The target is a bacterial rhodanese-related sulfurtransferase. Its binding site combines a short helix with neighboring strands and loops, mixing hydrophobic and charged side chains.

Target sequence: MSLRELDPKTALEAVQSKQAILIDVREPREYASERIHGALLFPLSTFDPAALPVDKTREVIFHCGSGKRSADAVARCEAAGIPITTHVRGGLMSWKQAGLATIAIDPATGAIFDPQAV

The starting design is an 87-residue minibinder: MTRLFEVEATLADGRVDQPVIVQAIVRADGGVHPVTVFLPPGAPSKVRMELEVDIDSDDDAPSTVTVLFHLMDGRTVRRTARATLVD

This is the structural model for those sequences.
Amino acid sequence: MSLRELDPKTALEAVQSKQAILIDVREPREYASERIHGALLFPLSTFDPAALPVDKTREVIFHCGSGKRSADAVARCEAAGIPITTHVRGGLMSWKQAGLATIAIDPATGAIFDPQAV
Amino acid sequence: MTRLFEVEATLADGRVDQPVIVQAIVRADGGVHPVTVFLPPGAPSKVRMELEVDIDSDDDAPSTVTVLFHLMDGRTVRRTARATLVD
């Protein structure tokens, strides 16, 4: 397995330049509580690499909370012959440690806020 | 050019009793653009979304989009919805 790890700022630059899309492989409750803006939710629990709703015009970068589940997503893509090898080193934890923005959703109201700006 | 599209998708009859994450996945020139809407408890299970899509011409406009309803029990429901250009 040829896992490629990106630091969070490199991953953000790739997304901002429209060279990549982030795919969050965490569970829906995790995504709702806090997420990276613009990341597509595609949970590992129901992960089918052939069903990924992306094409080859953009690089896919997986992420999760700590990097463990996203590395598993890469391994599942390799087993399926799908050439997606990149994830965010340290997941959302490292993203926040680097000072990068997230958004959260109040589950009772649907209100969106940036927990780091509070 | 950036154009505005309307998408309507329905999870079920009535209202949701638990939160639902709704994502519309739009494919156009310039890549994949997921848009996320959150349905709180008690909201109608029919969602109407407005999406901004970059296209080179109206001939490149998407006619359908994929809508994913992510439920808090782990289920994901997929719908195909029509995208309608809003002028």

Every structure here is computed, and every verdict on binding is a prediction drawn from a modelled interface, with nothing measured. Each mutant is built from the best design so far and compared with it, and substitutions carry forward only where noted.

## Mutant 1: D54E

Q: Binder Asp54 forms a salt bridge with target Lys18. Is D54E a gain or a loss for binding?

A: Seemingly neither; the prediction is a wash. Glutamate keeps the charge but finds no steady partner, which suggests the bridge contributes little.

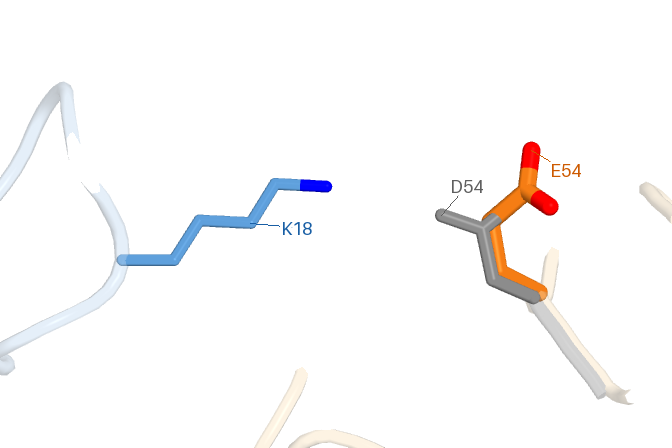
D54E beside target Lys18, with the old side chain gray, the new one orange and target residues blue. The close-ups each come from a single predicted structure, whose polar contacts are dashed; the discussion ignores those that don't recur across predictions.

## Mutant 2: H70E

Q: Binder His70 rests against target Pro28 and Leu41. Would you expect H70E to help engagement?

A: No, it is predicted to hinder it severely. No reliable binding pose emerges, plausibly because burying a carboxylate against these nonpolar residues is costly.

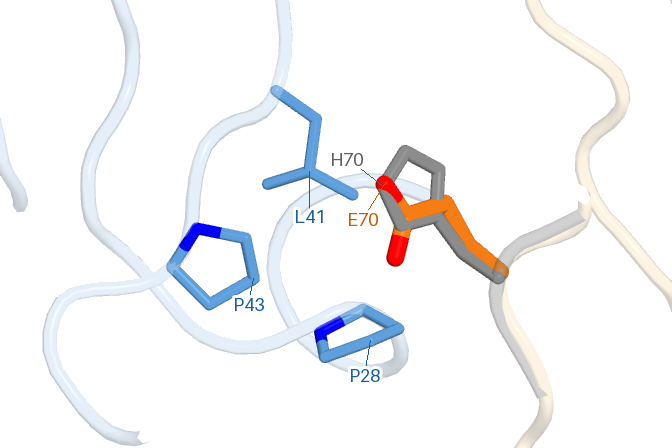
H70E laid onto the earlier pose, with target Pro28, Leu41 and Pro43.

## Mutant 3: T36F

Q: Binder Thr36, on strand 3, hydrogen-bonds to target Tyr31. What would you anticipate from T36F?

A: A steep decline in predicted binding, with no convincing pose. Phenylalanine cannot supply that hydrogen bond, and its ring may crowd the tyrosine.

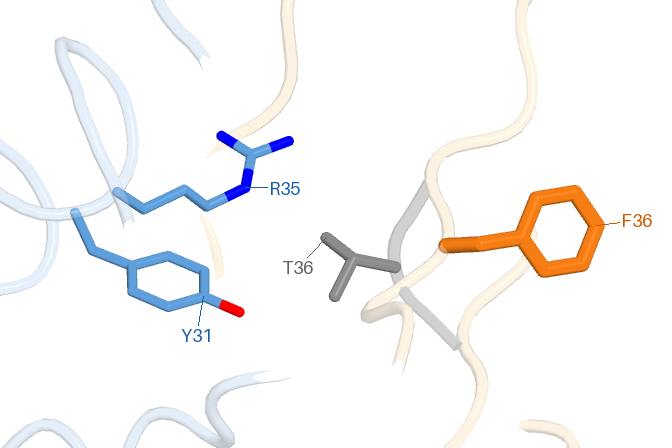
T36F near target Tyr31 and Arg35.

## Mutant 4: I21S

Q: Binder Ile21, on strand 2, nestles against Pro28, Tyr31 and Ala32 of the target's helix. Does I21S weaken binding?

A: Yes, greatly, according to the prediction. The binder's placement becomes uncertain, probably because small, polar serine cannot cover this hydrophobic patch.

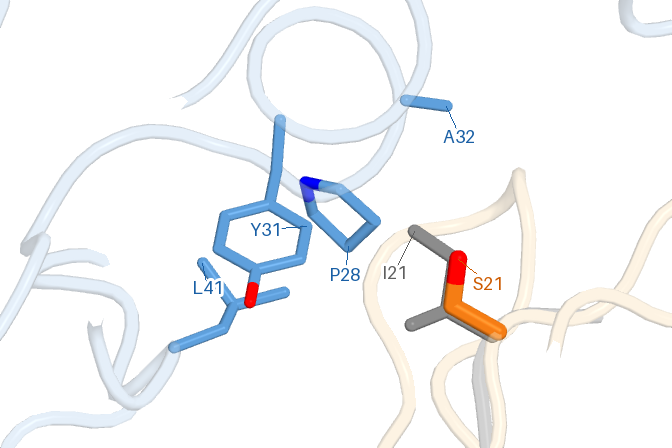
I21S laid onto the earlier pose, with target Pro28, Tyr31, Ala32 and Leu41.

## Mutant 5: L71V

Q: Binder Leu71, on strand 5, only grazes target Pro28. Is L71V better, worse or equivalent?

A: Equivalent, as modelled. Valine brushes the same proline, so this position looks peripheral. Neighboring binder Met72 loses its backbone hydrogen bond to target Arg29 at no evident cost.

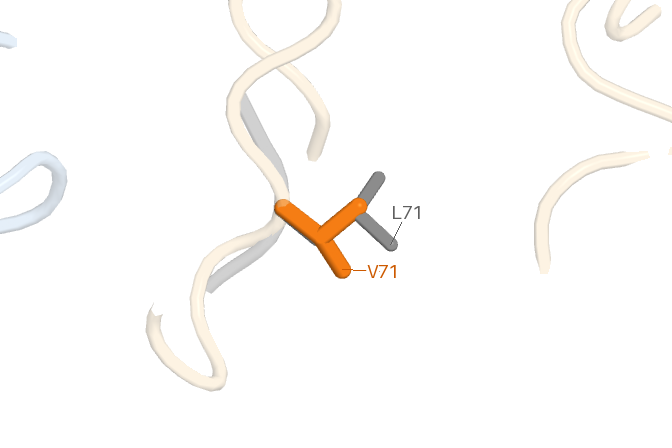
L71V, with no target residue close enough to draw.

## Mutant 6: I25E

Q: Binder Ile25, on strand 2, lies against target Leu40 and Pro53. Is I25E a gain or a loss?

A: A predicted loss. Glutamate hardly reaches either residue, and its charge is probably a poor match for their nonpolar surfaces.

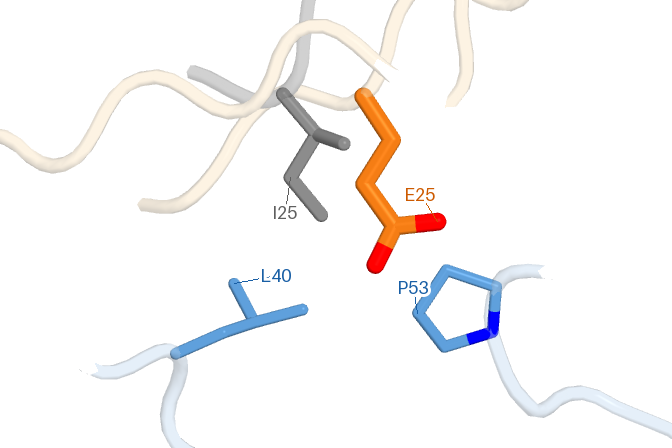
I25E beside target Leu40 and Pro53.

## Mutant 7: G30D

Q: Gly30, in a binder loop, hydrogen-bonds through its backbone to target Arg58. Should G30D help engagement?

A: No, modelled engagement seems unaffected. Aspartate keeps the same bond, as makes sense for a contact that needs no side chain.

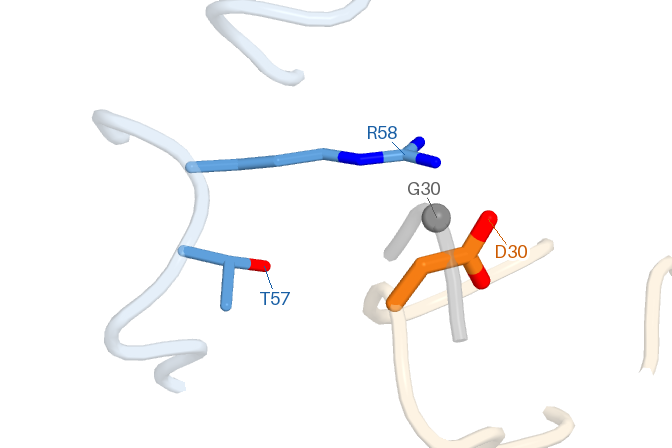
G30D near target Thr57 and Arg58.

## Mutant 8: I25V

Q: I25V shortens the binder isoleucine that meets target Leu40 and Pro53. What outcome would you anticipate?

A: Essentially no change in predicted binding. Valine touches both as lightly as glutamate does, so the I25E penalty likely owes more to charge than to lost packing.

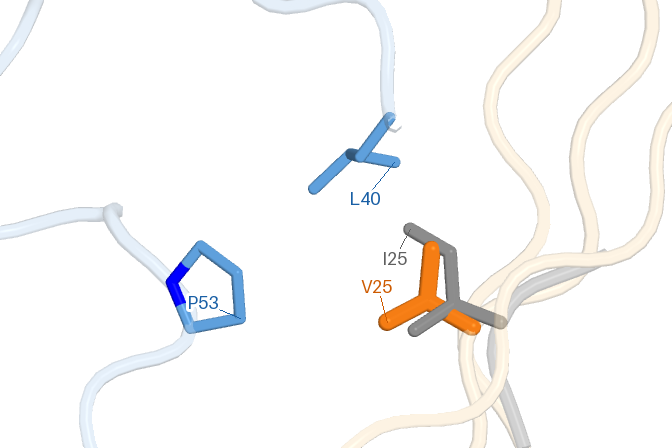
I25V beside target Leu40 and Pro53.

## Mutant 9: R27Q/V32K/H70L

Q: Binder Arg27 leans on target Pro53, binder Val32 on target Ile21, and binder His70 on target Pro28 and Leu41. Does R27Q/V32K/H70L weaken binding?

A: Yes, it is predicted to, and no dependable pose emerges. Lysine may be unwelcome at a hydrophobic contact, but the three effects cannot be separated.

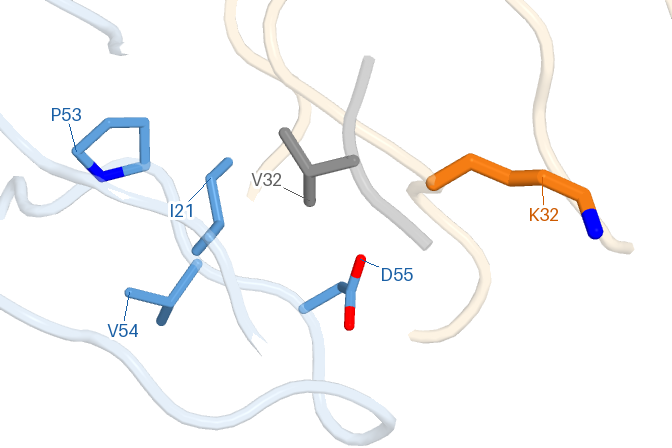
V32K with target Ile21, Pro53, Val54 and Asp55.

## Mutant 10: F38D

Q: Binder Phe38, on strand 3, sits against target Ile105 and Gly110. Is F38D better, worse or equivalent?

A: A better binder in the prediction, so F38D carries forward. Aspartate still touches target Ile105 and adds a salt bridge to target Arg35. Pairing with that charge appears to be worth more than the ring's packing.

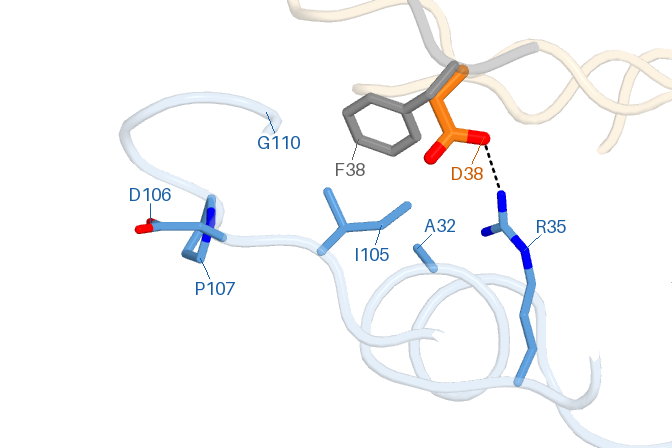
F38D with target Arg35, Ile105 and Gly110.

## Mutant 11: G31R

Q: Binder Gly31, on strand 3, just brushes target Arg58. Is G31R a gain or a loss?

A: A predicted gain, and G31R is kept. Arginine lies along target Lys56. Binder Arg27 gains hydrogen bonds to the backbone of target Ala51 and Leu52, and binder Asp29's backbone bonds to target Lys56. Meanwhile, binder Ile25 loses its packing, and binder Gln23 its bond to target Tyr31. The benefit may come from this wider resettling.

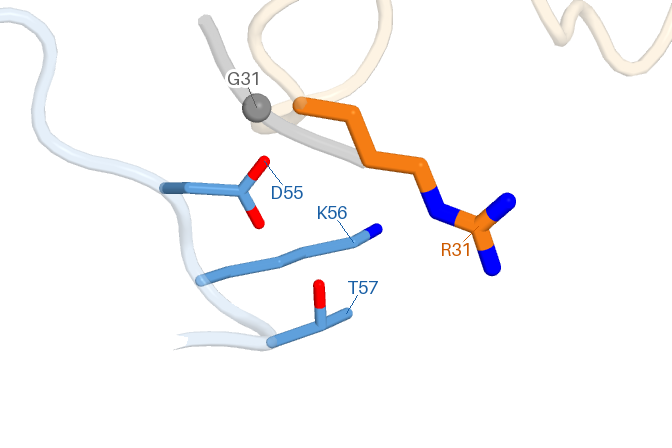
G31R with target Asp55, Lys56 and Thr57, the old binder laid onto the new pose.

## Mutant 12: I21L/R31K/D38Y

Q: Binder Ile21 now contacts target Tyr31, Ala32 and Leu41. Binder Arg31 meets target Lys56, and binder Asp38 meets target Arg35 and Ile105. Would I21L/R31K/D38Y help engagement?

A: No, it is expected to hinder it badly, and the pose is unresolved. Tyrosine cannot make aspartate's salt bridge, though the two conservative substitutions may also contribute.

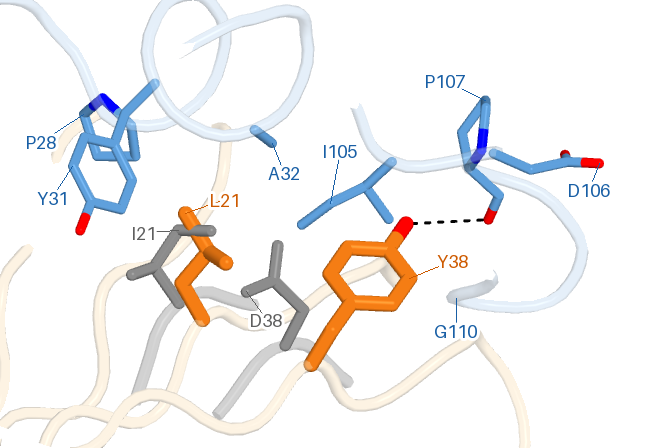
I21L and D38Y with target Tyr31, Ala32 and Ile105.

## Mutant 13: P34W

Q: Binder Pro34, on strand 3, rests on target Leu40. What would you anticipate from P34W?

A: A large predicted decline. With no trustworthy pose, contacts cannot explain it. The bulky indole may be hard to accommodate among the binder's present side chains.

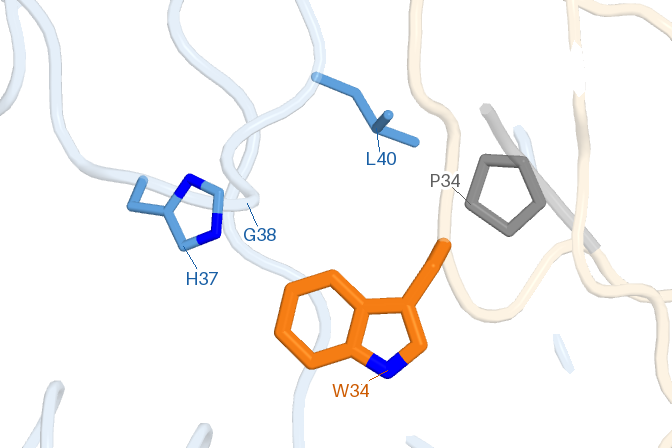
P34W laid onto the earlier pose, with target His37, Gly38 and Leu40.

## Mutant 14: R27T/P34W/V35T

Q: Binder Arg27 bonds to the backbone of target Ala51 and Leu52, binder Pro34 touches target Leu40, and binder Val35 has no steady contact. Does R27T/P34W/V35T weaken binding?

A: No, predicted binding is far stronger, and all three carry forward. Binder Trp34 covers target Ile21 and Leu40 and hydrogen-bonds to the backbone of target Gly38. Binder Thr27 skims target Val54, while binder Thr35 has no lasting partner. Binder Ile25 regains target Leu40, although binder Asp29 and His70 lose polar contacts.

Since P34W alone fares so poorly, one or both threonines presumably let the tryptophan settle in. A substitution's value can depend on its neighbors.

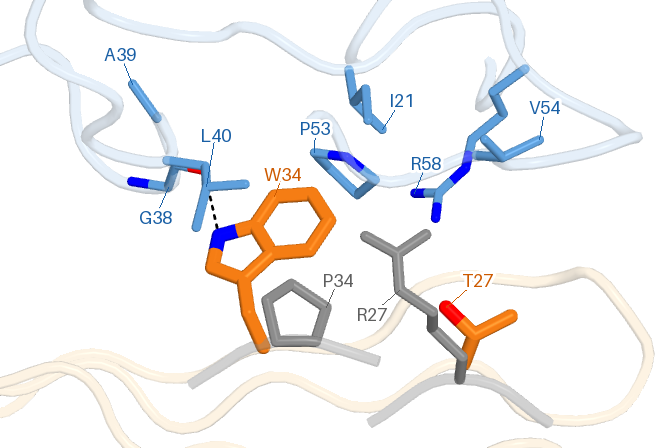
P34W and R27T with target Ile21, Gly38, Leu40 and Val54.

## Mutant 15: V32K/H70V/M72W

Q: Binder Val32 now touches target Pro53 and Asp55, its backbone bonding to target Asp55 and Arg58. Binder His70 meets target Pro28 and Leu41, and binder Met72 covers target Pro28, Arg29 and Ala32. Is V32K/H70V/M72W better, worse or equivalent?

A: Far worse, as modelled. Binder Lys32 and Val70 keep the old partners, but the pose shifts. Binder Trp72 lies on target Ala32, Ser33 and Pro107, without methionine's backbone bond to target Arg29. New packing by binder Pro19 and Ile21 does not compensate. Tryptophan's bulk may drive the shift, but it is not tested alone.

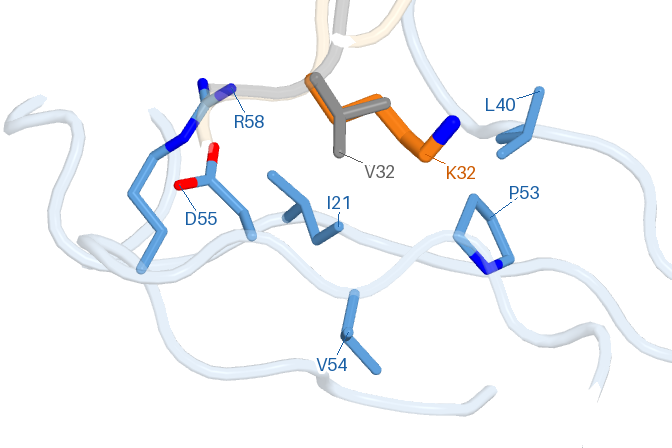
V32K with target Pro53, Asp55 and Arg58.

## Mutant 16: G30V/V32K/G74L

Q: Binder Gly30 shares a backbone hydrogen bond with target Lys56, binder Val32 sits on target Pro53 and Asp55, and binder Gly74 grazes target Glu27 and Thr46. Is G30V/V32K/G74L a gain or a loss?

A: A heavy predicted loss, with no settled pose. Replacing the glycines may strain the backbone. V32K is also suspect, appearing in three poorer mutants, though never by itself.

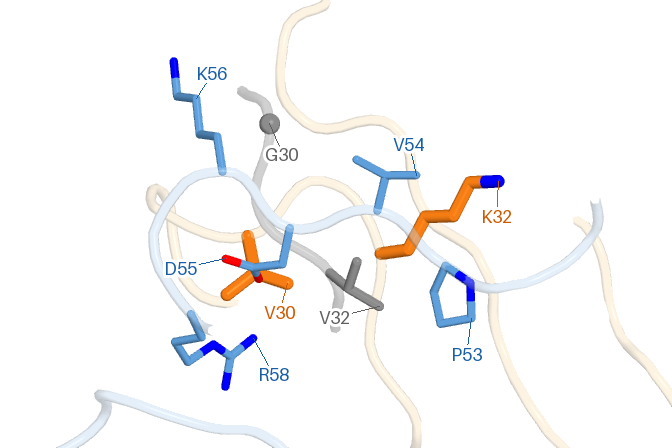
V32K and G30V laid onto the earlier pose, with target Pro53, Asp55, Lys56 and Arg58.

## Mutant 17: Q18R

Q: Gln18, in a binder loop, makes glancing contact with target Arg29. Would you expect Q18R to help?

A: No, predicted engagement seems unaffected. Two positive charges now sit close together, but water may screen them at this edge of the interface.

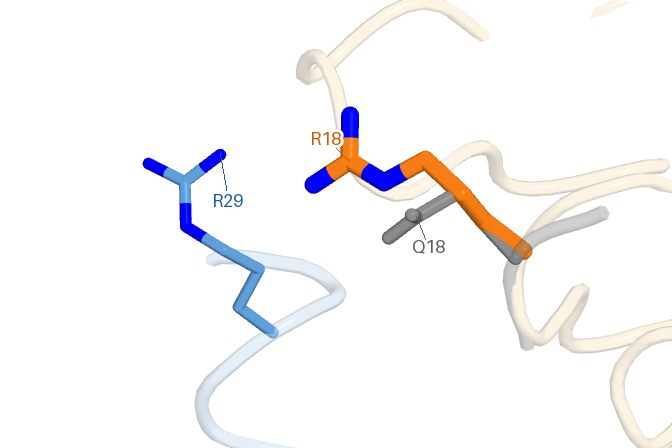
Q18R beside target Arg29.

## Mutant 18: R31V

Q: In the best design so far, binder Arg31 only skims target Asp55 and Thr57. What would you anticipate from R31V?

A: Essentially no predicted change, so arginine stays. Valine lies against target Lys56, and binder Asp29 and His70 recover their polar contacts. This position apparently does not need a positive charge.

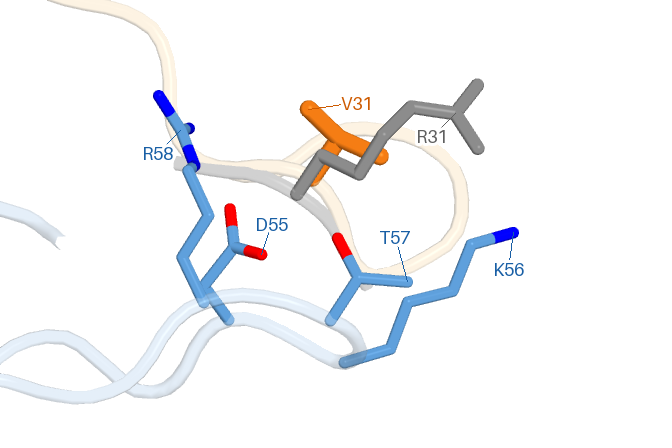
R31V with target Asp55, Lys56, Thr57 and Arg58.

## Mutant 19: D29G/T36E/M72F

Q: Binder Asp29 has no steady partner, binder Thr36 brushes target Tyr31 and Arg35, and binder Met72 covers target Pro28, Arg29 and Ala32. Does D29G/T36E/M72F weaken binding?

A: Yes, the prediction is weaker. Binder Glu36 gains a hydrogen bond to target Tyr31 and a salt bridge to target Arg35, and binder Phe72 keeps methionine's packing partners. However, its backbone bond to target Arg29 is gone, as is binder Trp34's bond to target Gly38. These losses may outweigh the gains, though no single substitution can be blamed.

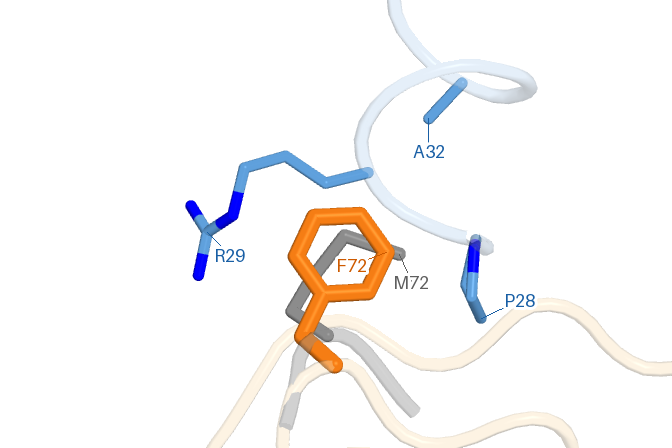
M72F with target Pro28, Arg29 and Ala32.

## What this target wants

The best design overall is mutant 14, which carries R27T/G31R/P34W/V35T/F38D and is predicted to bind far better than the start.

Final sequence: MTRLFEVEATLADGRVDQPVIVQAIVTADGRVHWTTVDLPPGAPSKVRMELEVDIDSDDDAPSTVTVLFHLMDGRTVRRTARATLVD

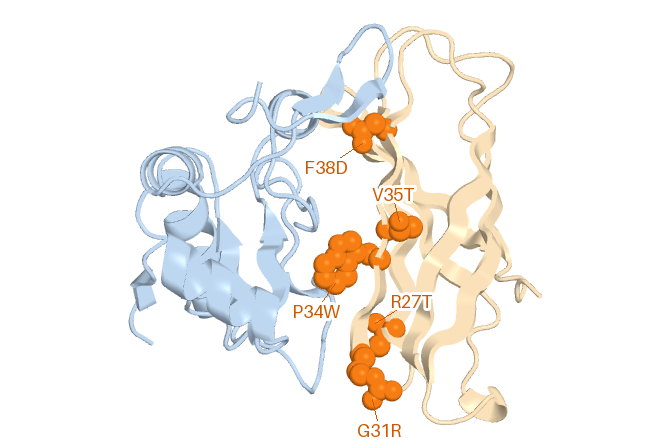
The final complex, target pale blue and binder pale orange, with side chains that differ from the start as orange spheres.

The predictions favor a largely uncharged center. Binder Ile21, Gln23, His70 and Met72 cover the target's helix and Leu41, while binder position 25 suits a hydrophobic isoleucine or valine near target Leu40. Tryptophan at binder position 34 spans target Ile21 and Leu40, but is favored here only in company with R27T/V35T.

Around that center, they favor well-placed polar contacts. Binder Asp38 pairs with target Arg35, and the backbones of binder Gly30 and Val32 hold the target loop from Asp55 to Arg58. At binder position 31, arginine improves on glycine, and valine does about as well as arginine.

They disfavor glutamate at binder positions 25 and 70, serine at 21 and phenylalanine at 36. Lysine at binder position 32 and aromatic rings at 72 also warrant caution, although that evidence comes only from combined substitutions.